# A nanobody against a helical face of kinesin light chain

The surface covered by the binder in this study was a helical face of a kinesin light chain from Dikarya, whose sequence here may represent only one domain of the protein. Like many helical surfaces, it mixed small residues with larger hydrophobic, polar and charged side chains. The binder was a nanobody (VHH) of 126 residues. All structures and outcomes below were computed, and none was verified by experiment.

Target sequence: MANLASTLWQQGKLDEAEELETQVLEARKRVLGPEHPSTLTSMANLASTLWQQGKLDEAEELETQHG

Starting binder: DVQLVESGGGLVQAGGSLRVSCAASGRTSYTAAMGWFRQAPGKEREFVAAIILIGDVTYYADSVKGRFTISRDSAKNTVYLQMNSLKPEDTAVYYCAAADRIYDDAYYDPSIYDYWGQGTQVTVSS

Modelled complex:
Amino acid sequence: MANLASTLWQQGKLDEAEELETQVLEARKRVLGPEHPSTLTSMANLASTLWQQGKLDEAEELETQHG
Amino acid sequence: DVQLVESGGGLVQAGGSLRVSCAASGRTSYTAAMGWFRQAPGKEREFVAAIILIGDVTYYADSVKGRFTISRDSAKNTVYLQMNSLKPEDTAVYYCAAADRIYDDAYYDPSIYDYWGQGTQVTVSS
């Protein structure tokens, strides 16, 4: 699921990447916890997608919450 | 696309300290991780340190743990490597690298990094 999101991102399919990345992030928060390195990796990737979509406020919120 | 510019390299005596910097320039881009690699003459490029830009999670090669610290200035999109207790074996060209996306357990692998600086020489004399 995470690798598919990276492929979609590289293809410019940002809405699909965002949707998949959000599902991965929520699952990782639940299974691994919000501070697990894999969860933080998923947050960083979602921030990248949001930034590319022009959703800069949402990307900044993710960075500020844990940065 | 992102261009990375390293600075701060030089000659230092063993036991000394040096700080190298890496600043993004050119087209603005979000990067999910930044890291430092080094290459000594006749050796392959090796991982030194990385930082994930959410949560500032840091990773270090065993050979530098406790001596080197990676950090960042989010306002300037700049990453630093503070190198303390330097040894002659730390002599190398230090390369900054950045990745648009992170893959689990791959932060030490140079192949996941999309952008590379031209390197800065660090020489540690005995």

Residues were numbered sequentially along each chain, without an antibody numbering scheme. Each variant was made from the running best and compared with it. At the outset that was the starting binder, which could not be placed on the target with confidence.

## Across the three CDR loops

The first variant combined Y to F at position 30, in CDR1, with D to R at position 104, in CDR3. It was predicted to engage the target about as strongly as the running best did. One mutation removed a hydroxyl and the other reversed a charge, but the placement remained uncertain, so no contacts could be assigned to either. The starting binder stayed in place.

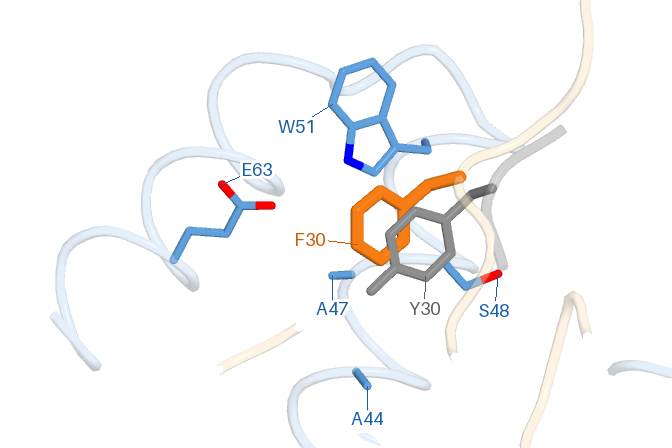
Y to F at binder position 30 near target A44, A47, S48, W51 and E63, with the old side chain in gray, the new one in orange and target residues in blue. Throughout, dashed lines are the polar contacts of just the one model drawn; the text goes by what most predictions agree on, which may be fewer bonds.

For A to Y at position 32, in CDR1, together with R to S at position 101, in CDR3, predicted affinity went down. The pair added a bulky ring to one loop and took a long, positive side chain from another. With no reliable model of the complex, the loss could not be traced to either mutation, and both were dropped.

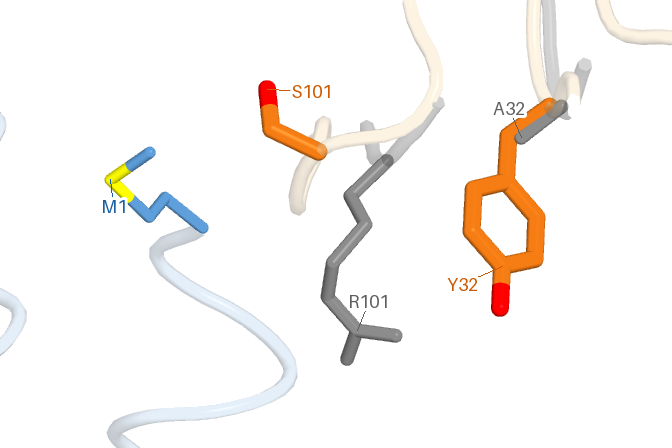
A to Y at binder position 32 and R to S at position 101, with the old binder laid onto the new pose and target M1 drawn.

V to M at position 57, in CDR2, was logged as likely on par with the running best. Methionine kept the position hydrophobic while making it longer and more flexible. The binder still found no settled orientation, and valine was retained.

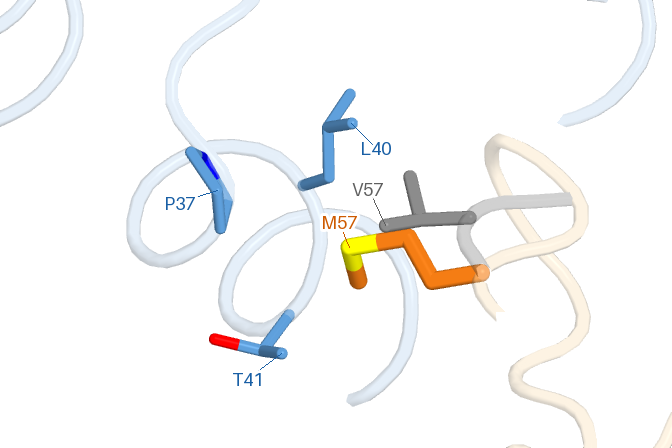
V to M at binder position 57, beside target P37, L40 and T41.

The short version for D to G at position 100 with Y to F at position 103 was likely no change in binding. These CDR3 mutations removed a carboxylate and a hydroxyl and allowed the backbone more freedom. No trustworthy contacts emerged, and neither was kept.

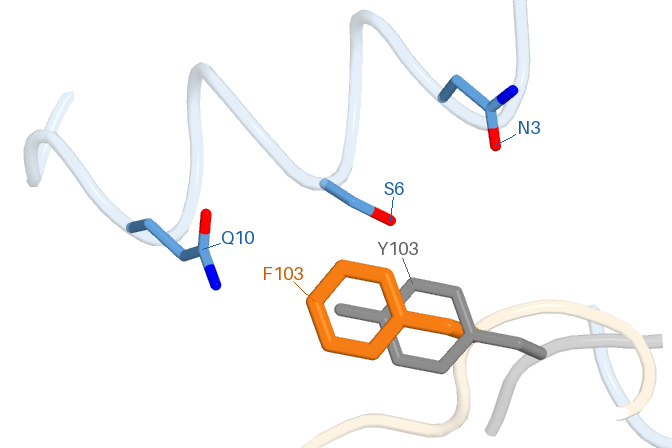
Y to F at binder position 103, beside target N3, S6 and Q10.

In this binder, Y to M at position 30 with I to T at position 102 did not appreciably alter predicted binding. A flexible chain replaced the CDR1 ring, while the CDR3 residue became smaller and more polar but stayed branched near the backbone. The placement was still unresolved, and the pair was set aside.

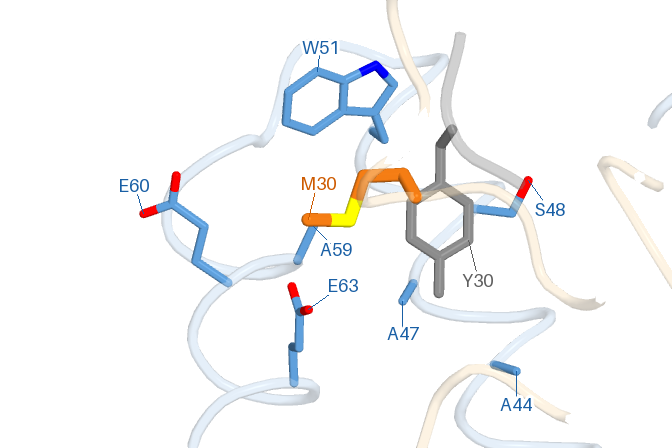
Y to M at binder position 30, with target residues including A44, S48, W51 and E63.

The variant with G to K at position 55, in CDR2, was expected to hold the target about as firmly as the running best did. Lysine added a positive charge where there had been no side chain, but in an undefined complex it had no identifiable partner. Glycine stayed.

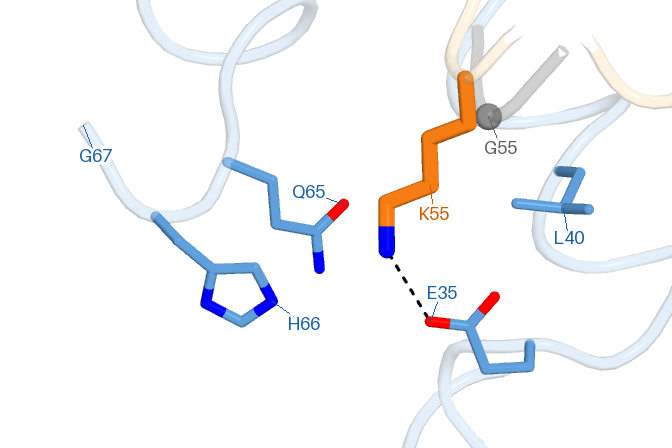
G to K at binder position 55, near target E35, L40, Q65, H66 and G67.

With A to D at position 32 and R to N at position 101, computed affinity fell. Both mutations made the binder more negative, which might have suited this acidic target poorly, but there were no dependable contacts to test that idea. As in the earlier pairing of these positions, the two effects could not be separated, and the variant was discarded.

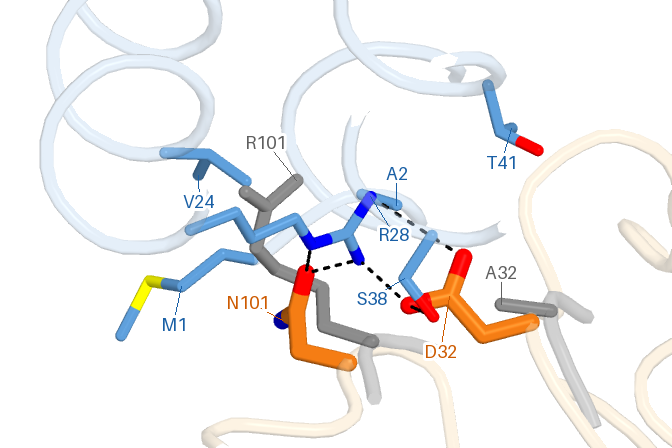
A to D at binder position 32 and R to N at position 101, with the old binder laid onto the new pose and target M1, A2, V24, R28, S38 and T41 drawn.

Y to F at position 30, this time alone, came out as likely level with the running best. The orientation remained uncertain with or without the hydroxyl, and the mutation was not adopted. Read alongside the first variant, this suggested that the charge reversal at position 104 had also made little difference in the unsettled binder.

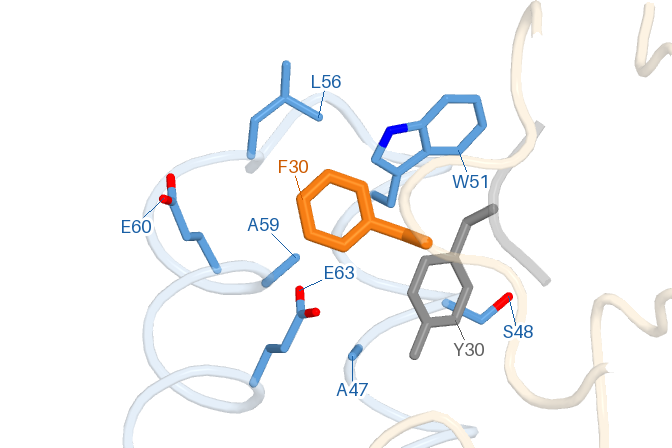
Y to F at binder position 30, with target residues including A47, S48, W51 and E63.

For Y to Q at position 30 with I to A at position 102, the verdict was likely better binding. The binder now took up a defined position. Its Q30 lay against target W51 and Q52 and made a backbone hydrogen bond to target S48, while the backbone of its A102 hydrogen-bonded to target N45.

Because both bonds used the binder's main chain, a plausible reading was that slimmer side chains let the loops approach the helix closely. The earlier methionine and threonine pair had not achieved this, so a modest reduction in size was apparently not enough. Neither mutation could be credited alone. Both were carried forward in the new running best.

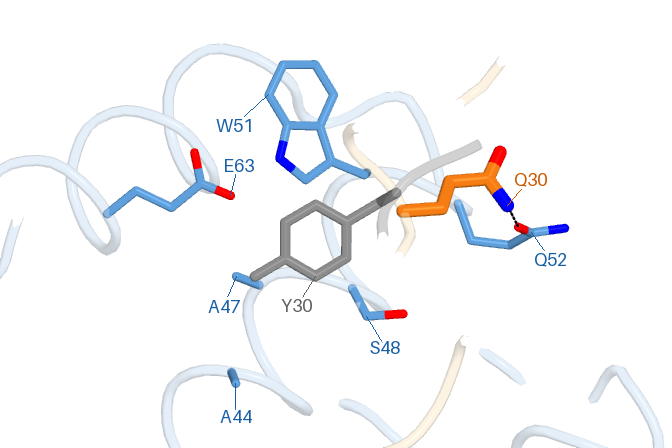
Y to Q at binder position 30, with target A44, A47, S48, W51, Q52 and E63.

## The CDR3 side of the interface

In this background, D to T at position 104 reduced predicted binding. The binder's aspartate had rested against target S38 and T41 and hydrogen-bonded to S38. Threonine touched the same residues but lost the bond, probably because its short, branched side chain could not stand in for the carboxylate. The earlier tolerance of arginine here had been seen in a binder with no defined contacts to lose. D104 was retained.

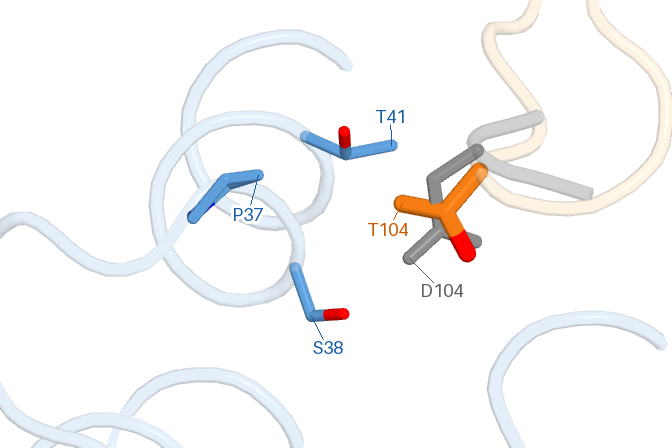
D to T at binder position 104, beside target P37, S38 and T41.

The variant with R to I at position 101 was predicted to engage the target more strongly than the running best did. The arginine had looked well connected. It formed a salt bridge with target E21, hydrogen-bonded to target S6, T49 and the backbone of N45, and lay against S6, W9 and N45. Isoleucine gave up the polar bonds, kept the close packing and extended it to target A2 and A5.

Nearby contacts shifted too. Binder D104 gained a salt bridge with target R28, binder A32 met target N45, and binder Y103 moved from target S6 to N3. Binder S29 lost a backbone hydrogen bond to target W51. The patch of alanines and tryptophan seemed to suit a compact hydrophobic residue, which avoids the cost of stripping water from a charge. The earlier serine and asparagine offered no comparable hydrophobic surface, though their effects were confounded by position 32. I101 joined the running best.

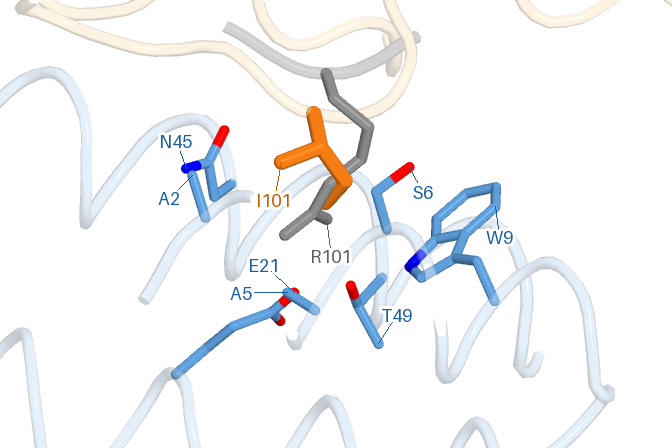
R to I at binder position 101, among target A2, A5, S6, W9, E21, N45 and T49.

## The CDR2 side of the interface

For G to N at position 55, predicted affinity dropped sharply. The binder's glycine had only grazed target L40 and H66, yet with asparagine the complex could no longer be modelled reliably. Those faint contacts did not explain so large a loss. The loop may have needed glycine's flexibility or small size to sit in this orientation, a need that would have gone unseen when lysine was tried in the unsettled binder. G55 was kept.

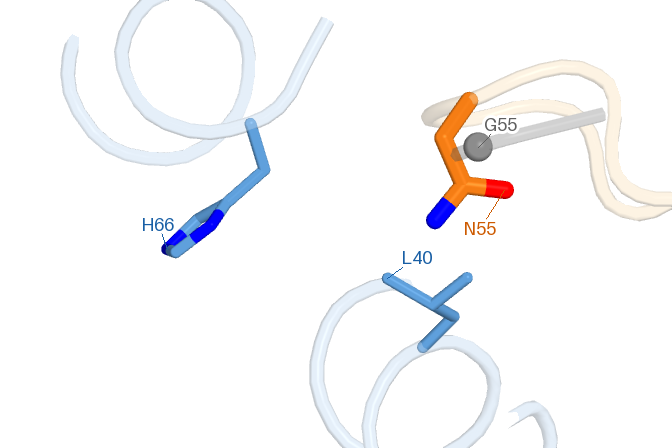
G to N at binder position 55, beside target L40 and H66.

V to G at position 57 was logged as likely far looser than the running best. The binder's valine had covered target P37 and L40, whereas glycine made no lasting contact. Binder I52 moved against target L40, and binder L53 against target A44 and E63, but these gains did not compensate. The nonpolar patch appeared to need a hydrophobic side chain, a view compatible with the earlier neutral result for methionine. Valine stayed.

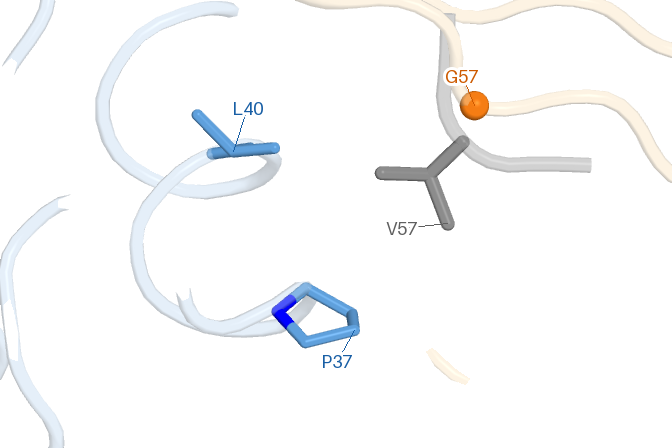
V to G at binder position 57, beside target P37 and L40.

In short, I to S at position 54 meant likely worse binding. The binder's isoleucine had spanned target M43, A44, L62, E63 and H66, while serine reached only M43 and A44. Binder I52 picked up a contact with target T41, but the small, polar replacement presumably left too much of the patch uncovered. I54 was retained.

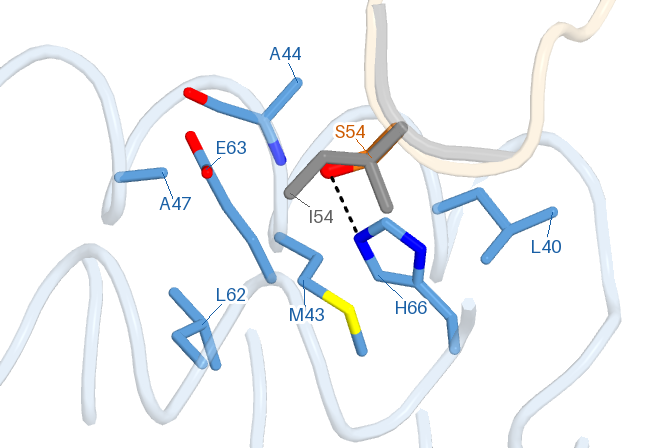
I to S at binder position 54, with target L40, M43, A44, A47, L62, E63 and H66.

## Around target W9 and S48

In this binder, D to F at position 100 weakened modelled binding. Both residues lay against target W9 and made a backbone hydrogen bond to target S48, so the contacts did not account for the decline. Placing an aromatic ring beside a tryptophan brought no predicted benefit, and D100 stayed.

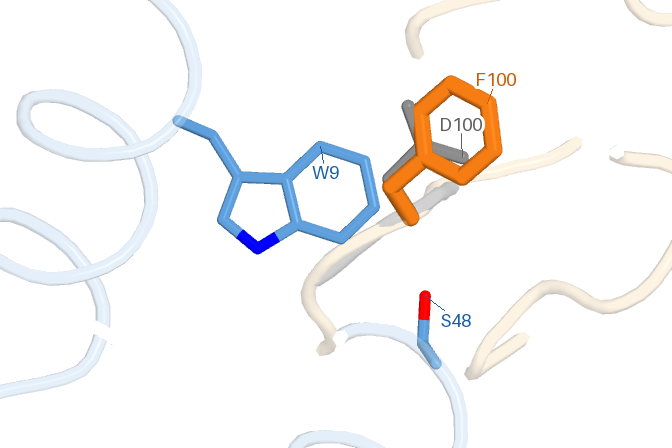
D to F at binder position 100, beside target W9 and S48.

The variant with R to I at position 27, in CDR1, was expected to engage the target about as strongly as the running best did. The binder's arginine had hydrogen-bonded to target Q52, while isoleucine merely brushed target W51. Binder Q30 gained a hydrogen bond to W51, which may have offset the loss. With no clear advantage, the mutation was not carried forward.

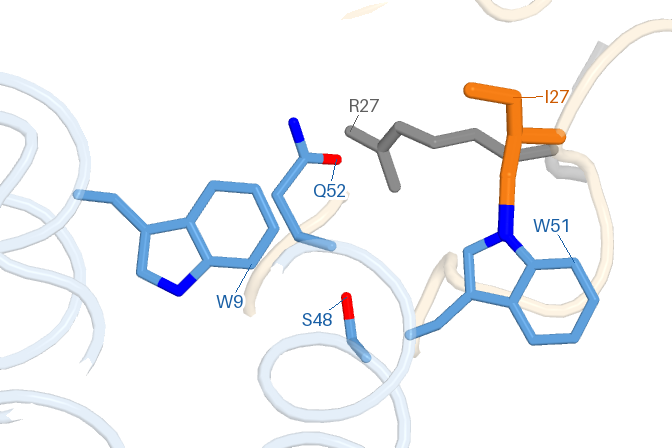
R to I at binder position 27, near target W9, S48, W51 and Q52.

## Around target A44 and N45

For L to R at position 53, in CDR2, predicted affinity went up. The binder's leucine had made no consistent contact, whereas arginine formed a salt bridge with target E63. In CDR1, binder R27 also gained hydrogen bonds to the side chain and backbone of target S48. The long, positive side chain probably helped by reaching an acidic partner without displacing a useful contact. R53 became part of the running best.

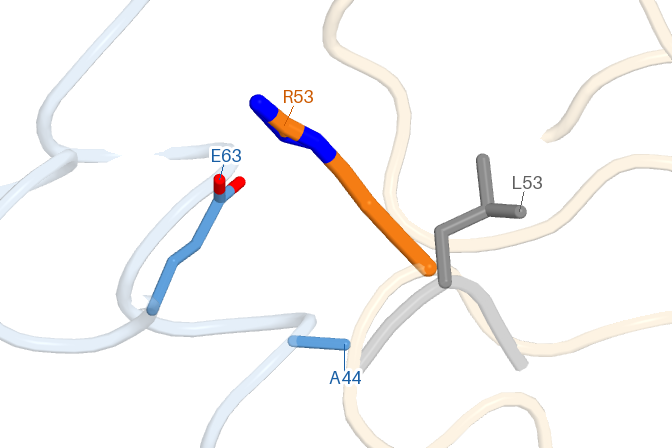
L to R at binder position 53, beside target A44 and E63.

A to Y at position 102 came out as likely much looser than the running best. Tyrosine preserved the backbone hydrogen bond to target N45 and added contact with target T41, and binder Y103 touched target S6. However, binder R27 lost its contact with target W9 and its hydrogen bonds to S48. The ring may have shifted how the loops sat, gaining surface locally at the expense of CDR1. This fitted a preference for a very small residue here, since the isoleucine and threonine versions had never settled on the target. A102 was kept.

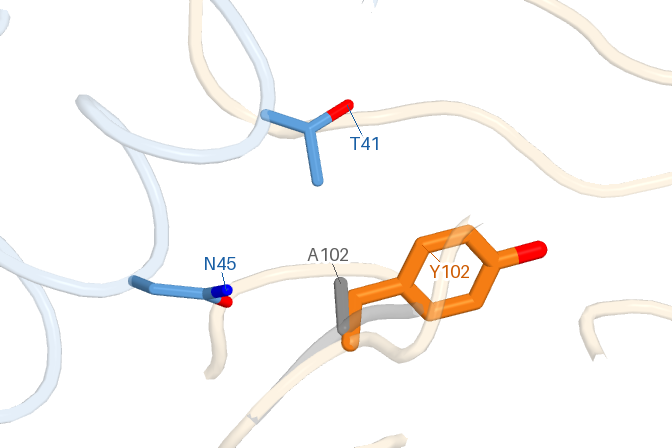
A to Y at binder position 102, beside target T41 and N45.

## The whole interface

The best design overall carried Y to Q at position 30, L to R at position 53, R to I at position 101 and I to A at position 102. It was predicted to bind far better than the starting binder, and its interface was modelled with confidence.

Final binder: DVQLVESGGGLVQAGGSLRVSCAASGRTSQTAAMGWFRQAPGKEREFVAAIIRIGDVTYYADSVKGRFTISRDSAKNTVYLQMNSLKPEDTAVYYCAAADIAYDDAYYDPSIYDYWGQGTQVTVSS

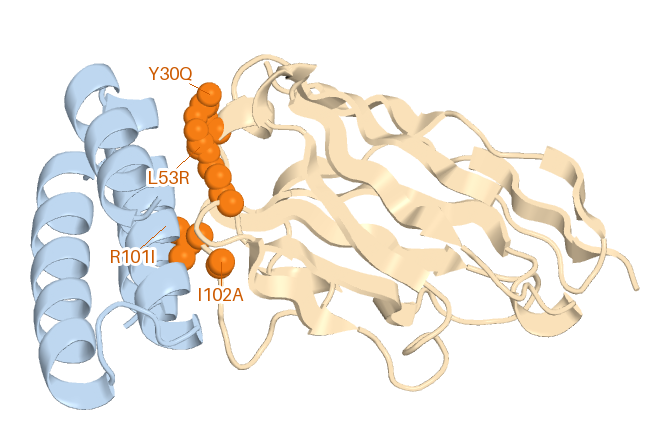
The final complex, with the target in pale blue, the binder in pale orange and the side chains that differ from the start as orange spheres.

The predictions favored hydrophobic side chains of moderate size on the target's nonpolar patches. Binder I101 covered target A2, S6, W9 and N45, binder I54 covered target M43, A44, E63 and H66, and binder V57 covered target P37 and L40. They also favored charges with a partner in reach: binder R53 paired with target E63, and binder D104 paired with target R28 while hydrogen-bonding to S38.

Along the target helix bearing N45 and S48, the models favored a close approach, with backbone hydrogen bonds from binder A102 and D100 and with binder A32 against target A44 and N45. Binder Q30 supplied a polar side chain beside target W51, although its benefit was never separated from that of A102. Binder R27 bonded to target S48 and Q52, but had been replaceable when tested, before R53 was introduced.

The predictions argued against aromatic residues at binder positions 100 and 102, trimming the hydrophobic side chains at 54 and 57, and giving up G55 or D104 once the binder was seated. At position 101, they preferred a snug nonpolar fit even to a well-bonded arginine.